Mutational analysis of a nanobody against a hemerythrin family protein from Geothrix

The target is a hemerythrin family protein from Geothrix, and the binder is a nanobody (VHH) of 126 residues. Both chains are numbered sequentially, so the binder's numbers follow no antibody scheme.

Target sequence: MWFSKQISAPEPKQPFFAWSSEEHSVGIRVFDQEHQRLVALMSQVHIALMEKHDRTLALERLEFLIAQARSHFDHEEGVMGNIEFAERDAHMAEHTALIEQANALLQKVQNGSLSALAISAFLKDWLSHMQILDRKYVATMRRHGLR

Starting binder sequence: QVQLVESGGGLVQAGDSLRLSCAASGRDDDLLGEGWFRQALGKEREFVAVITLLNGRTYYTDSVKGRFTISRDNAKNTVYLQMNSLKPEDTAVYYCARLLGIFAVLGGSTSNVAYWGQGTQVTVSS

Backbone model:
Amino acid sequence: MWFSKQISAPEPKQPFFAWSSEEHSVGIRVFDQEHQRLVALMSQVHIALMEKHDRTLALERLEFLIAQARSHFDHEEGVMGNIEFAERDAHMAEHTALIEQANALLQKVQNGSLSALAISAFLKDWLSHMQILDRKYVATMRRHGLR
Amino acid sequence: QVQLVESGGGLVQAGDSLRLSCAASGRDDDLLGEGWFRQALGKEREFVAVITLLNGRTYYTDSVKGRFTISRDNAKNTVYLQMNSLKPEDTAVYYCARLLGIFAVLGGSTSNVAYWGQGTQVTVSS
């Protein structure tokens, strides 16, 4: 049973994960930089799975992505606390849910039960939700002088 | 390949309860969630309830919170929707679904739905 499931889906004409300021920017520079790093890590997971067919590398990159996402959420939550953002507790609960889902994905990937395409689709779905949440804090942070 | 069969729909009065069932046959290891959607006449299909297979967390559209409960029986490969305190505005065709991801669904997209059932009509008279 050593032949692993290979992902044979056609590659898109552009990178599966690519930063687009029009789609992805929240307009707070430090968080946009952190979001760009997360998108780059998602791209590395995708490339490891779909181009290199290297699940060990993909798992390493996914684990690092989750750690970086936790660090990014900690930074956002700290700033929310400093500006007394009214929905901070609700936002923190959503961050916790995102990390729990990503850790559950990591366990399922470690057990070999997900295809490479399913992993990449999860990450795309996960990123999209994170950005919807993060846009909720922008008006308040800008009022407090963050850009 | 997965096939889904809904049951449990019908005509009821406001305030009544119904339980929808969705039995699945076949297997797809890439599925990450299960859910119920509904489509009222002349409206777009909307998510009602989702349960994630990753850790069992549930999500509901606002209009059904506290009234509807999604649950799963792993042994029967069946997902349920318990619908209590039914209202006329709950009238719709209810579809069960199996999902490749859950977050786009919460945002109103159906792009992550891998499999749909045929639907079962729920009609709530006033």

Every structure and every outcome below is computed, not measured: the effect of each mutation is inferred from how a structure prediction model rates the resulting interface.

The first variant carries F to W at position 103, in CDR3 of the binder. What this mutation is predicted to do to binding is weaken it, by a large margin. In the starting design, the F103 side chain lies against L98, Q101, D125, W126 and H129 of the target, while its backbone hydrogen-bonds to D125. For W103 the model settles on no reliable placement, so no new contacts can be read. Tryptophan is also aromatic but larger, and a plausible inference is that the site has no room for the extra bulk. The starting design remains the incumbent.

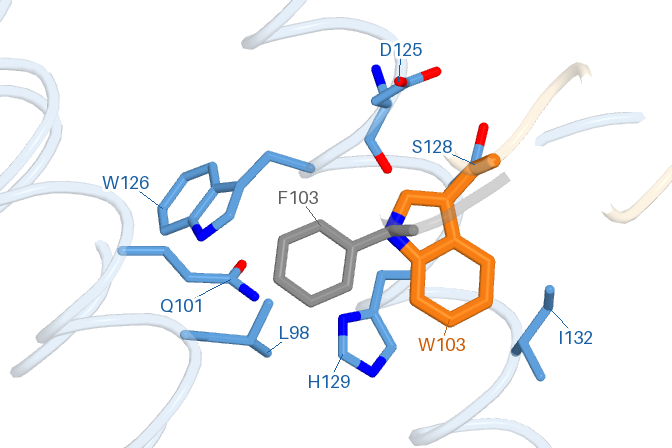
Close-up of F103W, with the old side chain in gray, the new one in orange and target residues L98, Q101, D125, W126, S128, H129 and I132 in blue. Throughout, dashed lines are the polar contacts of just the one model drawn; some don't hold up in repeat predictions, and the text doesn't count them.

The next variant combines G to D at position 101 with F to Y at position 103, both in CDR3. Set against the incumbent, it is predicted to be a much weaker binder of the target. G101 makes only marginal contact with the target's D125, whereas F103 has the broad contacts already described. Neither new side chain is placed with confidence. An aspartate at 101 would put a negative charge near the acidic D125, which may be unfavorable, but the two mutations arrive together and their shares cannot be separated. The starting design is kept.

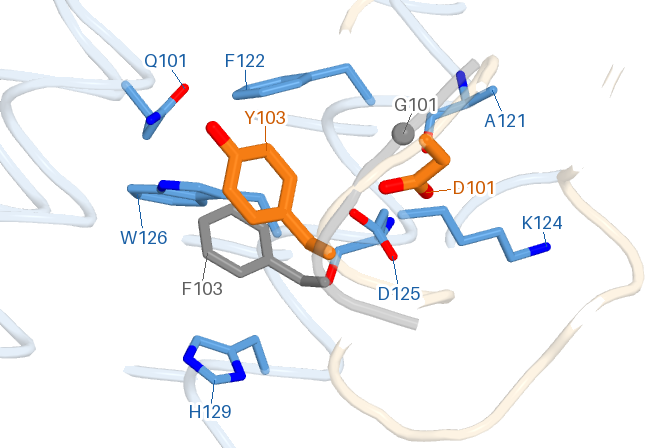
Close-up of F103Y and G101D, laid onto the earlier design's pose, with target residues Q101, A121, F122, K124, D125, W126 and H129.

The third variant pairs T to S at position 52, in CDR2, with G to S at position 107, in CDR3. Together these are predicted to render the binder far more potent at binding the target. T52 both hydrogen-bonds to and rests against Q101 of the target; S52 keeps the hydrogen bond but not the packing. G107 has no lasting contact, and S107 only grazes the target's I132. Elsewhere, binder L54 now reaches L105 and binder I102 gains contact with Q101. The smaller serine at 52 may let the neighboring loops settle closer, though the variant does not show which mutation matters. Both are carried forward, and this design becomes the incumbent.

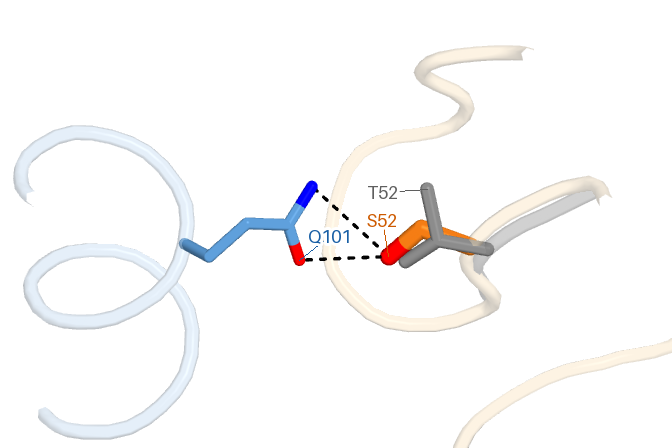
Close-up of T52S, with target residue Q101.

Y to F at position 59, in CDR2, comes next. It seems that this mutation, placed in the incumbent, is favorable to predicted binding, by a clear step. Y59 has only slight contact with A97 and Q101 of the target, while F59 sits firmly against A97. Removing the hydroxyl leaves a wholly nonpolar ring, which probably suits the alanine better. The gain comes despite the loss of some contacts: D30 with the backbone of S115, L32 with L114, and R57 with A97. F59 joins S52 and S107 in the new incumbent.

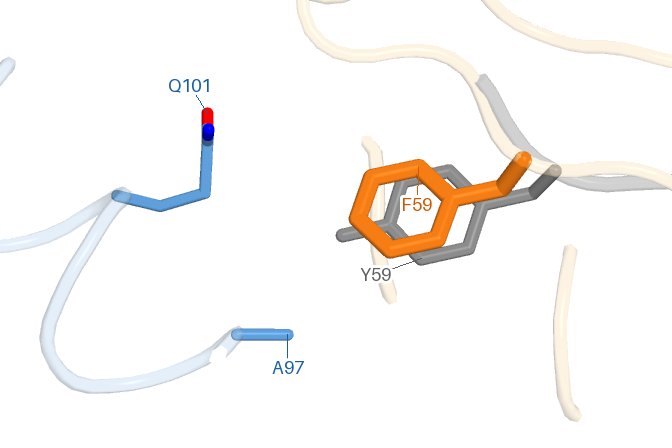
Close-up of Y59F, with target residues A97 and Q101.

F to Y at position 103 is then tested alone. The reading offered here is a probable loss in affinity, and the predicted loss is large. In the incumbent, F103 lies against L98, Q101, W126 and H129 of the target. Y103 hydrogen-bonds to E94 and touches E94, L98, D125, S128, H129 and L133, losing Q101 and W126, and the whole binder adopts a different pose. The backbone hydrogen bond to D125 survives. The added hydroxyl probably sits poorly in this largely aromatic and nonpolar setting, and the new hydrogen bond does not make up for it. The incumbent is unchanged.

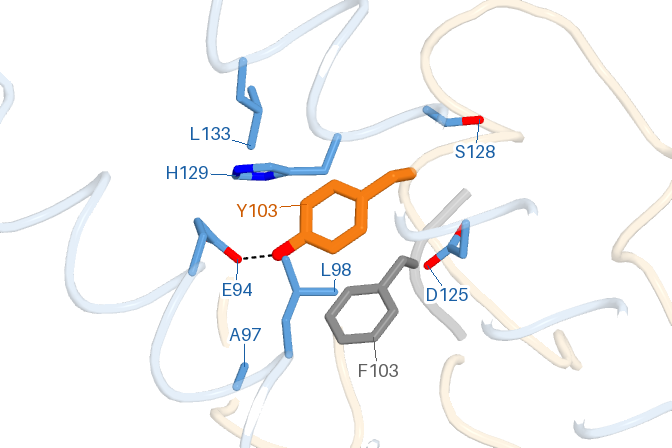
Close-up of F103Y, with target residues E94, A97, L98, D125, S128, H129 and L133.

Attention moves to CDR2 with N to D at position 55. What this mutation is predicted to do to binding is weaken it severely. N55 hydrogen-bonds to Q101 of the target and rests against A104, and D55 does exactly the same. Contacts even appear elsewhere, from D30 to the backbone of S115, from L32 to L114 and from R57 to A97. The contacts therefore do not explain the result. The main chemical difference is the new negative charge, which may be unwelcome close to the target's acidic E100. The mutation is not kept.

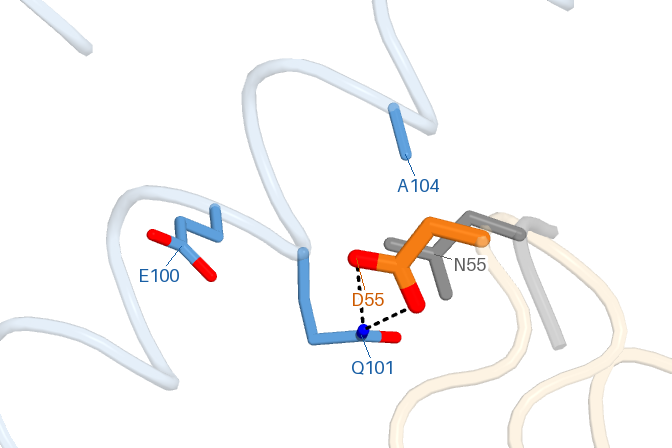
Close-up of N55D, with target residues E100, Q101 and A104.

The following variant carries S to D at position 52. Set against the incumbent, it is predicted to be a weaker binder of the target, by a clear but not extreme margin. D52 retains the hydrogen bond that S52 makes to Q101. Around it, however, N55 loses both its hydrogen bond to Q101 and its contact with A104, and R57 exchanges its salt bridge with E100 for one with E94. D30 and L54 gain contacts that do not offset this. As at position 55, an added negative charge beside an acidic stretch of the target is a likely cause. S52 stays.

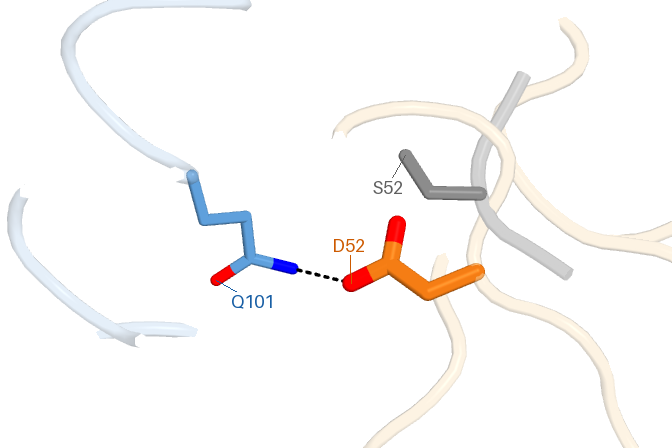
Close-up of S52D, with target residue Q101.

L to Q at position 54, also in CDR2, is the next mutation. It is predicted to render the binder far less potent at binding the target. L54 sits among A104, L105 and F122 of the target, a nonpolar patch, and Q54 has no reliable modelled placement there. Glutamine is similar in length but polar, so the probable cost is burying a polar group where nothing is seen to satisfy it. The incumbent keeps L54.

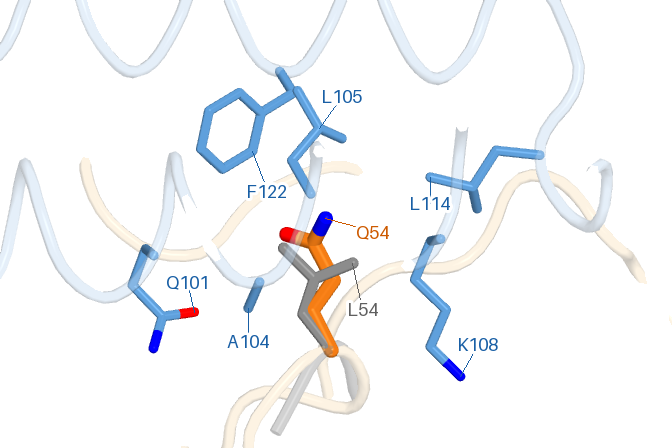
Close-up of L54Q, laid onto the earlier design's pose, with target residues Q101, A104, L105, K108, L114 and F122.

The next variant has F to I at position 59. It seems that this mutation, placed in the incumbent, is strongly unfavorable to predicted binding. F59 rests against A97 of the target; I59 has no lasting contact, and the pose shifts. N55 loses A104 and R57 loses its salt bridge with E100, while D30, R57 and F103 pick up lesser replacements. Isoleucine is nonpolar too, so greasiness alone appears insufficient; the larger, flat aromatic ring is probably what reaches the target. F59 is retained.

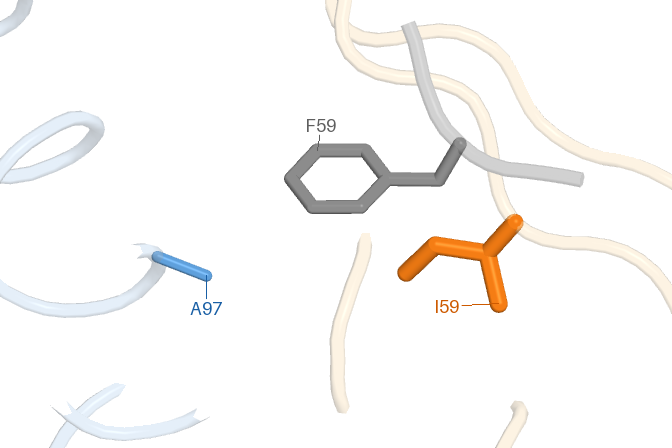
Close-up of F59I, with target residue A97.

Position 54 is revisited with L to V. This is probably a loss in affinity, and a large one by prediction. V54 still touches A104 of the target but gives up L105 and F122, meeting K108 instead. N55 also loses A104, and F59 loses A97. D30, L32 and F103 gain contacts without rescuing the variant. Valine is nonpolar but shorter, which suggests that this patch needs leucine's reach as well as its character. The incumbent stands.

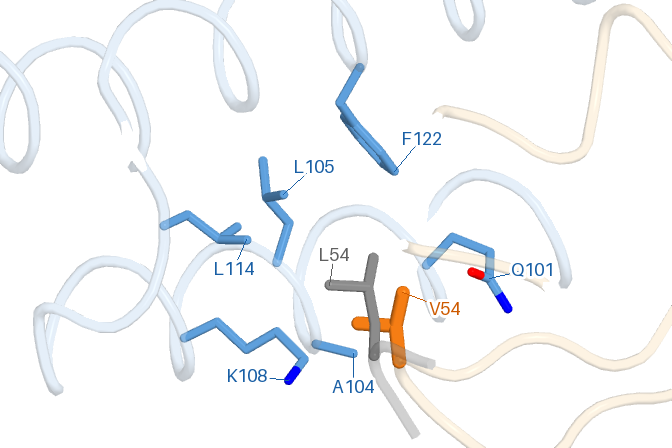
Close-up of L54V, with target residues Q101, A104, L105, K108, L114 and F122.

A double variant joins N to T at position 55 with S to K at position 109, in CDR3. What the pair is predicted to do to binding is weaken it, plainly though not drastically. T55 keeps the hydrogen bond to Q101 but rests against that same residue, no longer against A104. Neither S109 nor K109 has a lasting contact with the target. F59 loses A97, while D30, L32 and F103 gain contacts. The lost contact with A104 may contribute, but the lysine cannot be excluded as a cause. Neither mutation is carried forward.

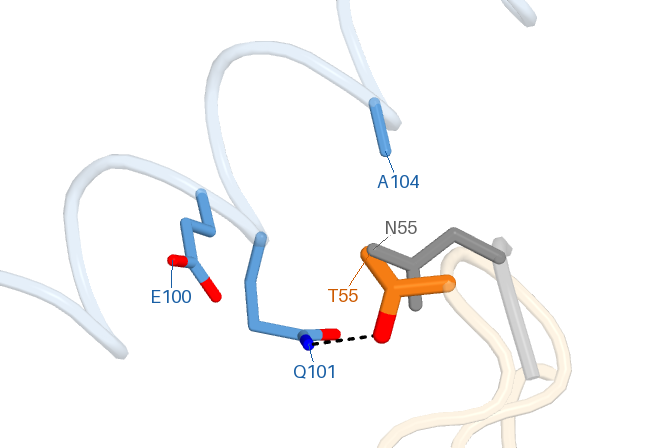
Close-up of N55T, with target residues E100, Q101 and A104.

S to N at position 52 is tried alone. Set against the incumbent, this variant is predicted to be a far weaker binder of the target. S52 hydrogen-bonds to Q101, and N52 has no dependable modelled position. Asparagine can also hydrogen-bond and carries no charge, so its greater size is the likelier problem. S52 is kept.

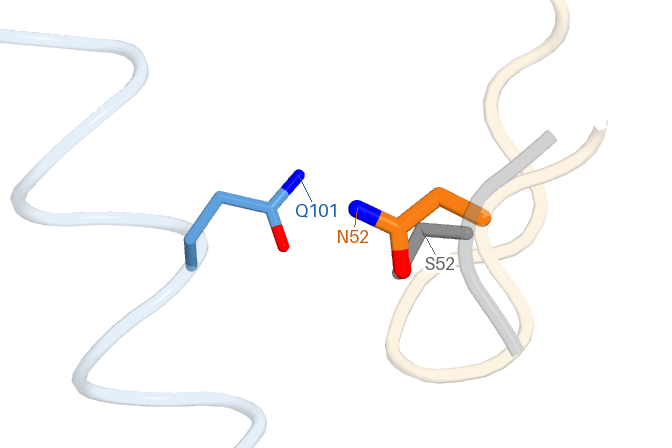
Close-up of S52N, with target residue Q101.

The same S to N at position 52 is next combined with L to Y at position 54. The pair is predicted to render the binder much less potent at binding the target. Neither side chain can be placed with confidence, so the hydrogen bond from S52 to Q101 and the nonpolar contacts of L54 with A104, L105 and F122 can no longer be counted on. Since S52N alone already gives a large predicted loss, this variant says little about tyrosine at 54. The incumbent is unchanged.

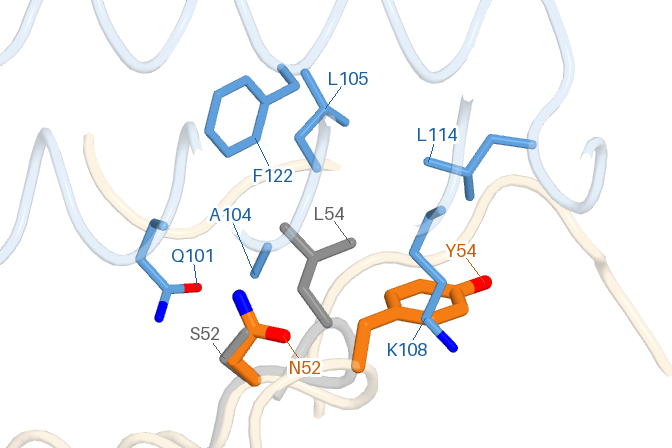
Close-up of L54Y and S52N, laid onto the earlier design's pose, with target residues Q101, A104, L105, K108, L114 and F122.

In CDR3, the next mutation is I to N at position 102. It seems to be strongly unfavorable to predicted binding when placed in the incumbent. The backbone of residue 102 hydrogen-bonds to D125 of the target in both designs, but the isoleucine side chain also lies against Q101, and the asparagine does not. New contacts from D30, L32 and F103 fail to compensate. The likely reason is the exchange of a nonpolar side chain for a polar one. I102 remains.

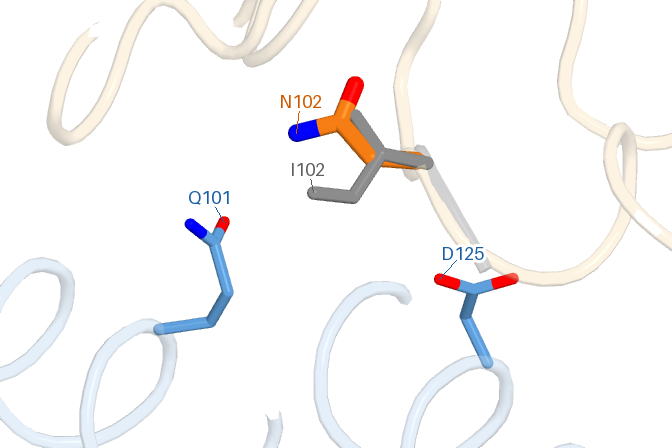
Close-up of I102N, with target residues Q101 and D125.

L to S at position 54 follows. The reading here is a probable loss in affinity, again predicted to be large. L54 fills the space by A104, L105 and F122 of the target, and S54 has no trustworthy placement. Serine is both smaller and polar, so it probably offers this patch neither the bulk nor the character it needs. The mutation is dropped.

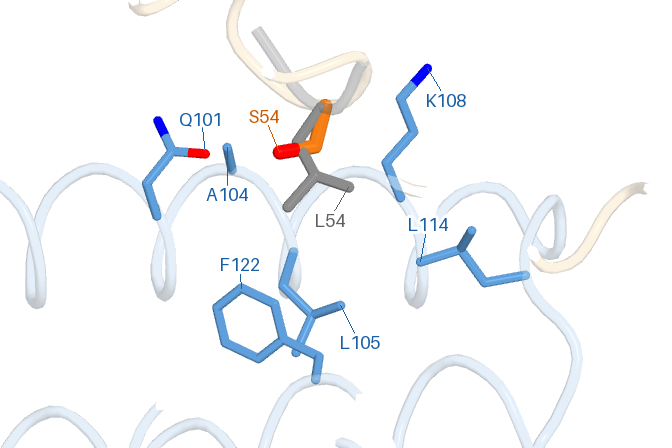
Close-up of L54S, laid onto the earlier design's pose, with target residues Q101, A104, L105, K108, L114 and F122.

The last variant combines L to N at position 32, in CDR1, with F to I at position 103. What the pair is predicted to do to binding is weaken it greatly. L32 touches F122 of the target, whereas N32 lies against Q101. I103 keeps the backbone hydrogen bond to D125 but exchanges L98, Q101, W126 and H129 for D125, S128 and L133, in a different pose. Losing the aromatic ring at 103 is a probable contributor, though the share of L32N is unknown. Neither mutation is adopted.

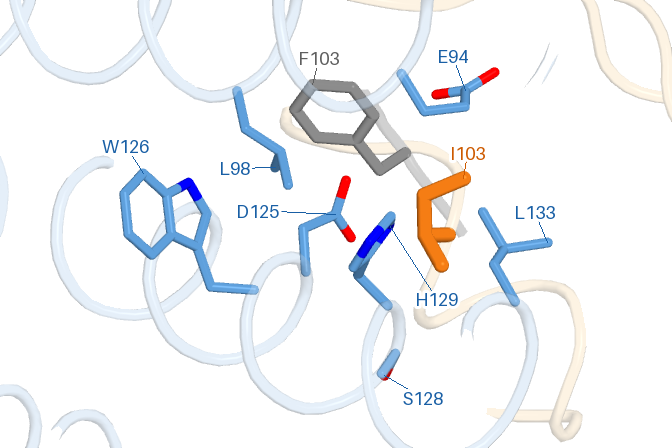
Close-up of F103I, with target residues E94, L98, D125, W126, S128, H129 and L133.

The best design is therefore the one carrying T52S, G107S and Y59F, which is predicted to bind far better than the starting design.

Final binder sequence: QVQLVESGGGLVQAGDSLRLSCAASGRDDDLLGEGWFRQALGKEREFVAVISLLNGRTFYTDSVKGRFTISRDNAKNTVYLQMNSLKPEDTAVYYCARLLGIFAVLSGSTSNVAYWGQGTQVTVSS

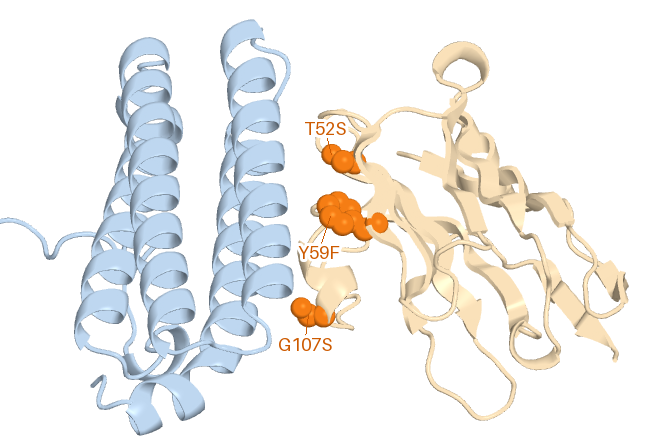
The whole final complex, with the target in pale blue, the binder in pale orange and the side chains that differ from the start as orange spheres.

Taken together, the predictions favor a binder that presents nonpolar side chains of well-defined size to the target's helices, framed by a few polar contacts. Position 103 calls for phenylalanine: tyrosine and tryptophan each fail alone, and isoleucine fails alongside L32N. Its backbone hydrogen bond to D125 is not enough, since that bond persists in variants predicted to be much weaker. Position 54 wants leucine against A104, L105 and F122; valine, glutamine and serine all fare much worse, and tyrosine has been seen only beside a harmful partner. Position 59 favors phenylalanine against A97, over both tyrosine and isoleucine, and position 102 favors a nonpolar side chain over asparagine.

Near Q101, the predictions favor a small, uncharged residue at position 52. Serine serves there, while aspartate and asparagine do not, although its advantage over threonine is seen only together with G107S. Position 55 favors asparagine over aspartate; the case against threonine is clouded by S109K. R57, never mutated here, forms a salt bridge with E100 in the final model, which fits the advice to avoid adding negative charge to this part of CDR2. Finally, a preserved hydrogen bond, or a handful of new contacts elsewhere, is no assurance of stronger predicted binding, as several of these variants show.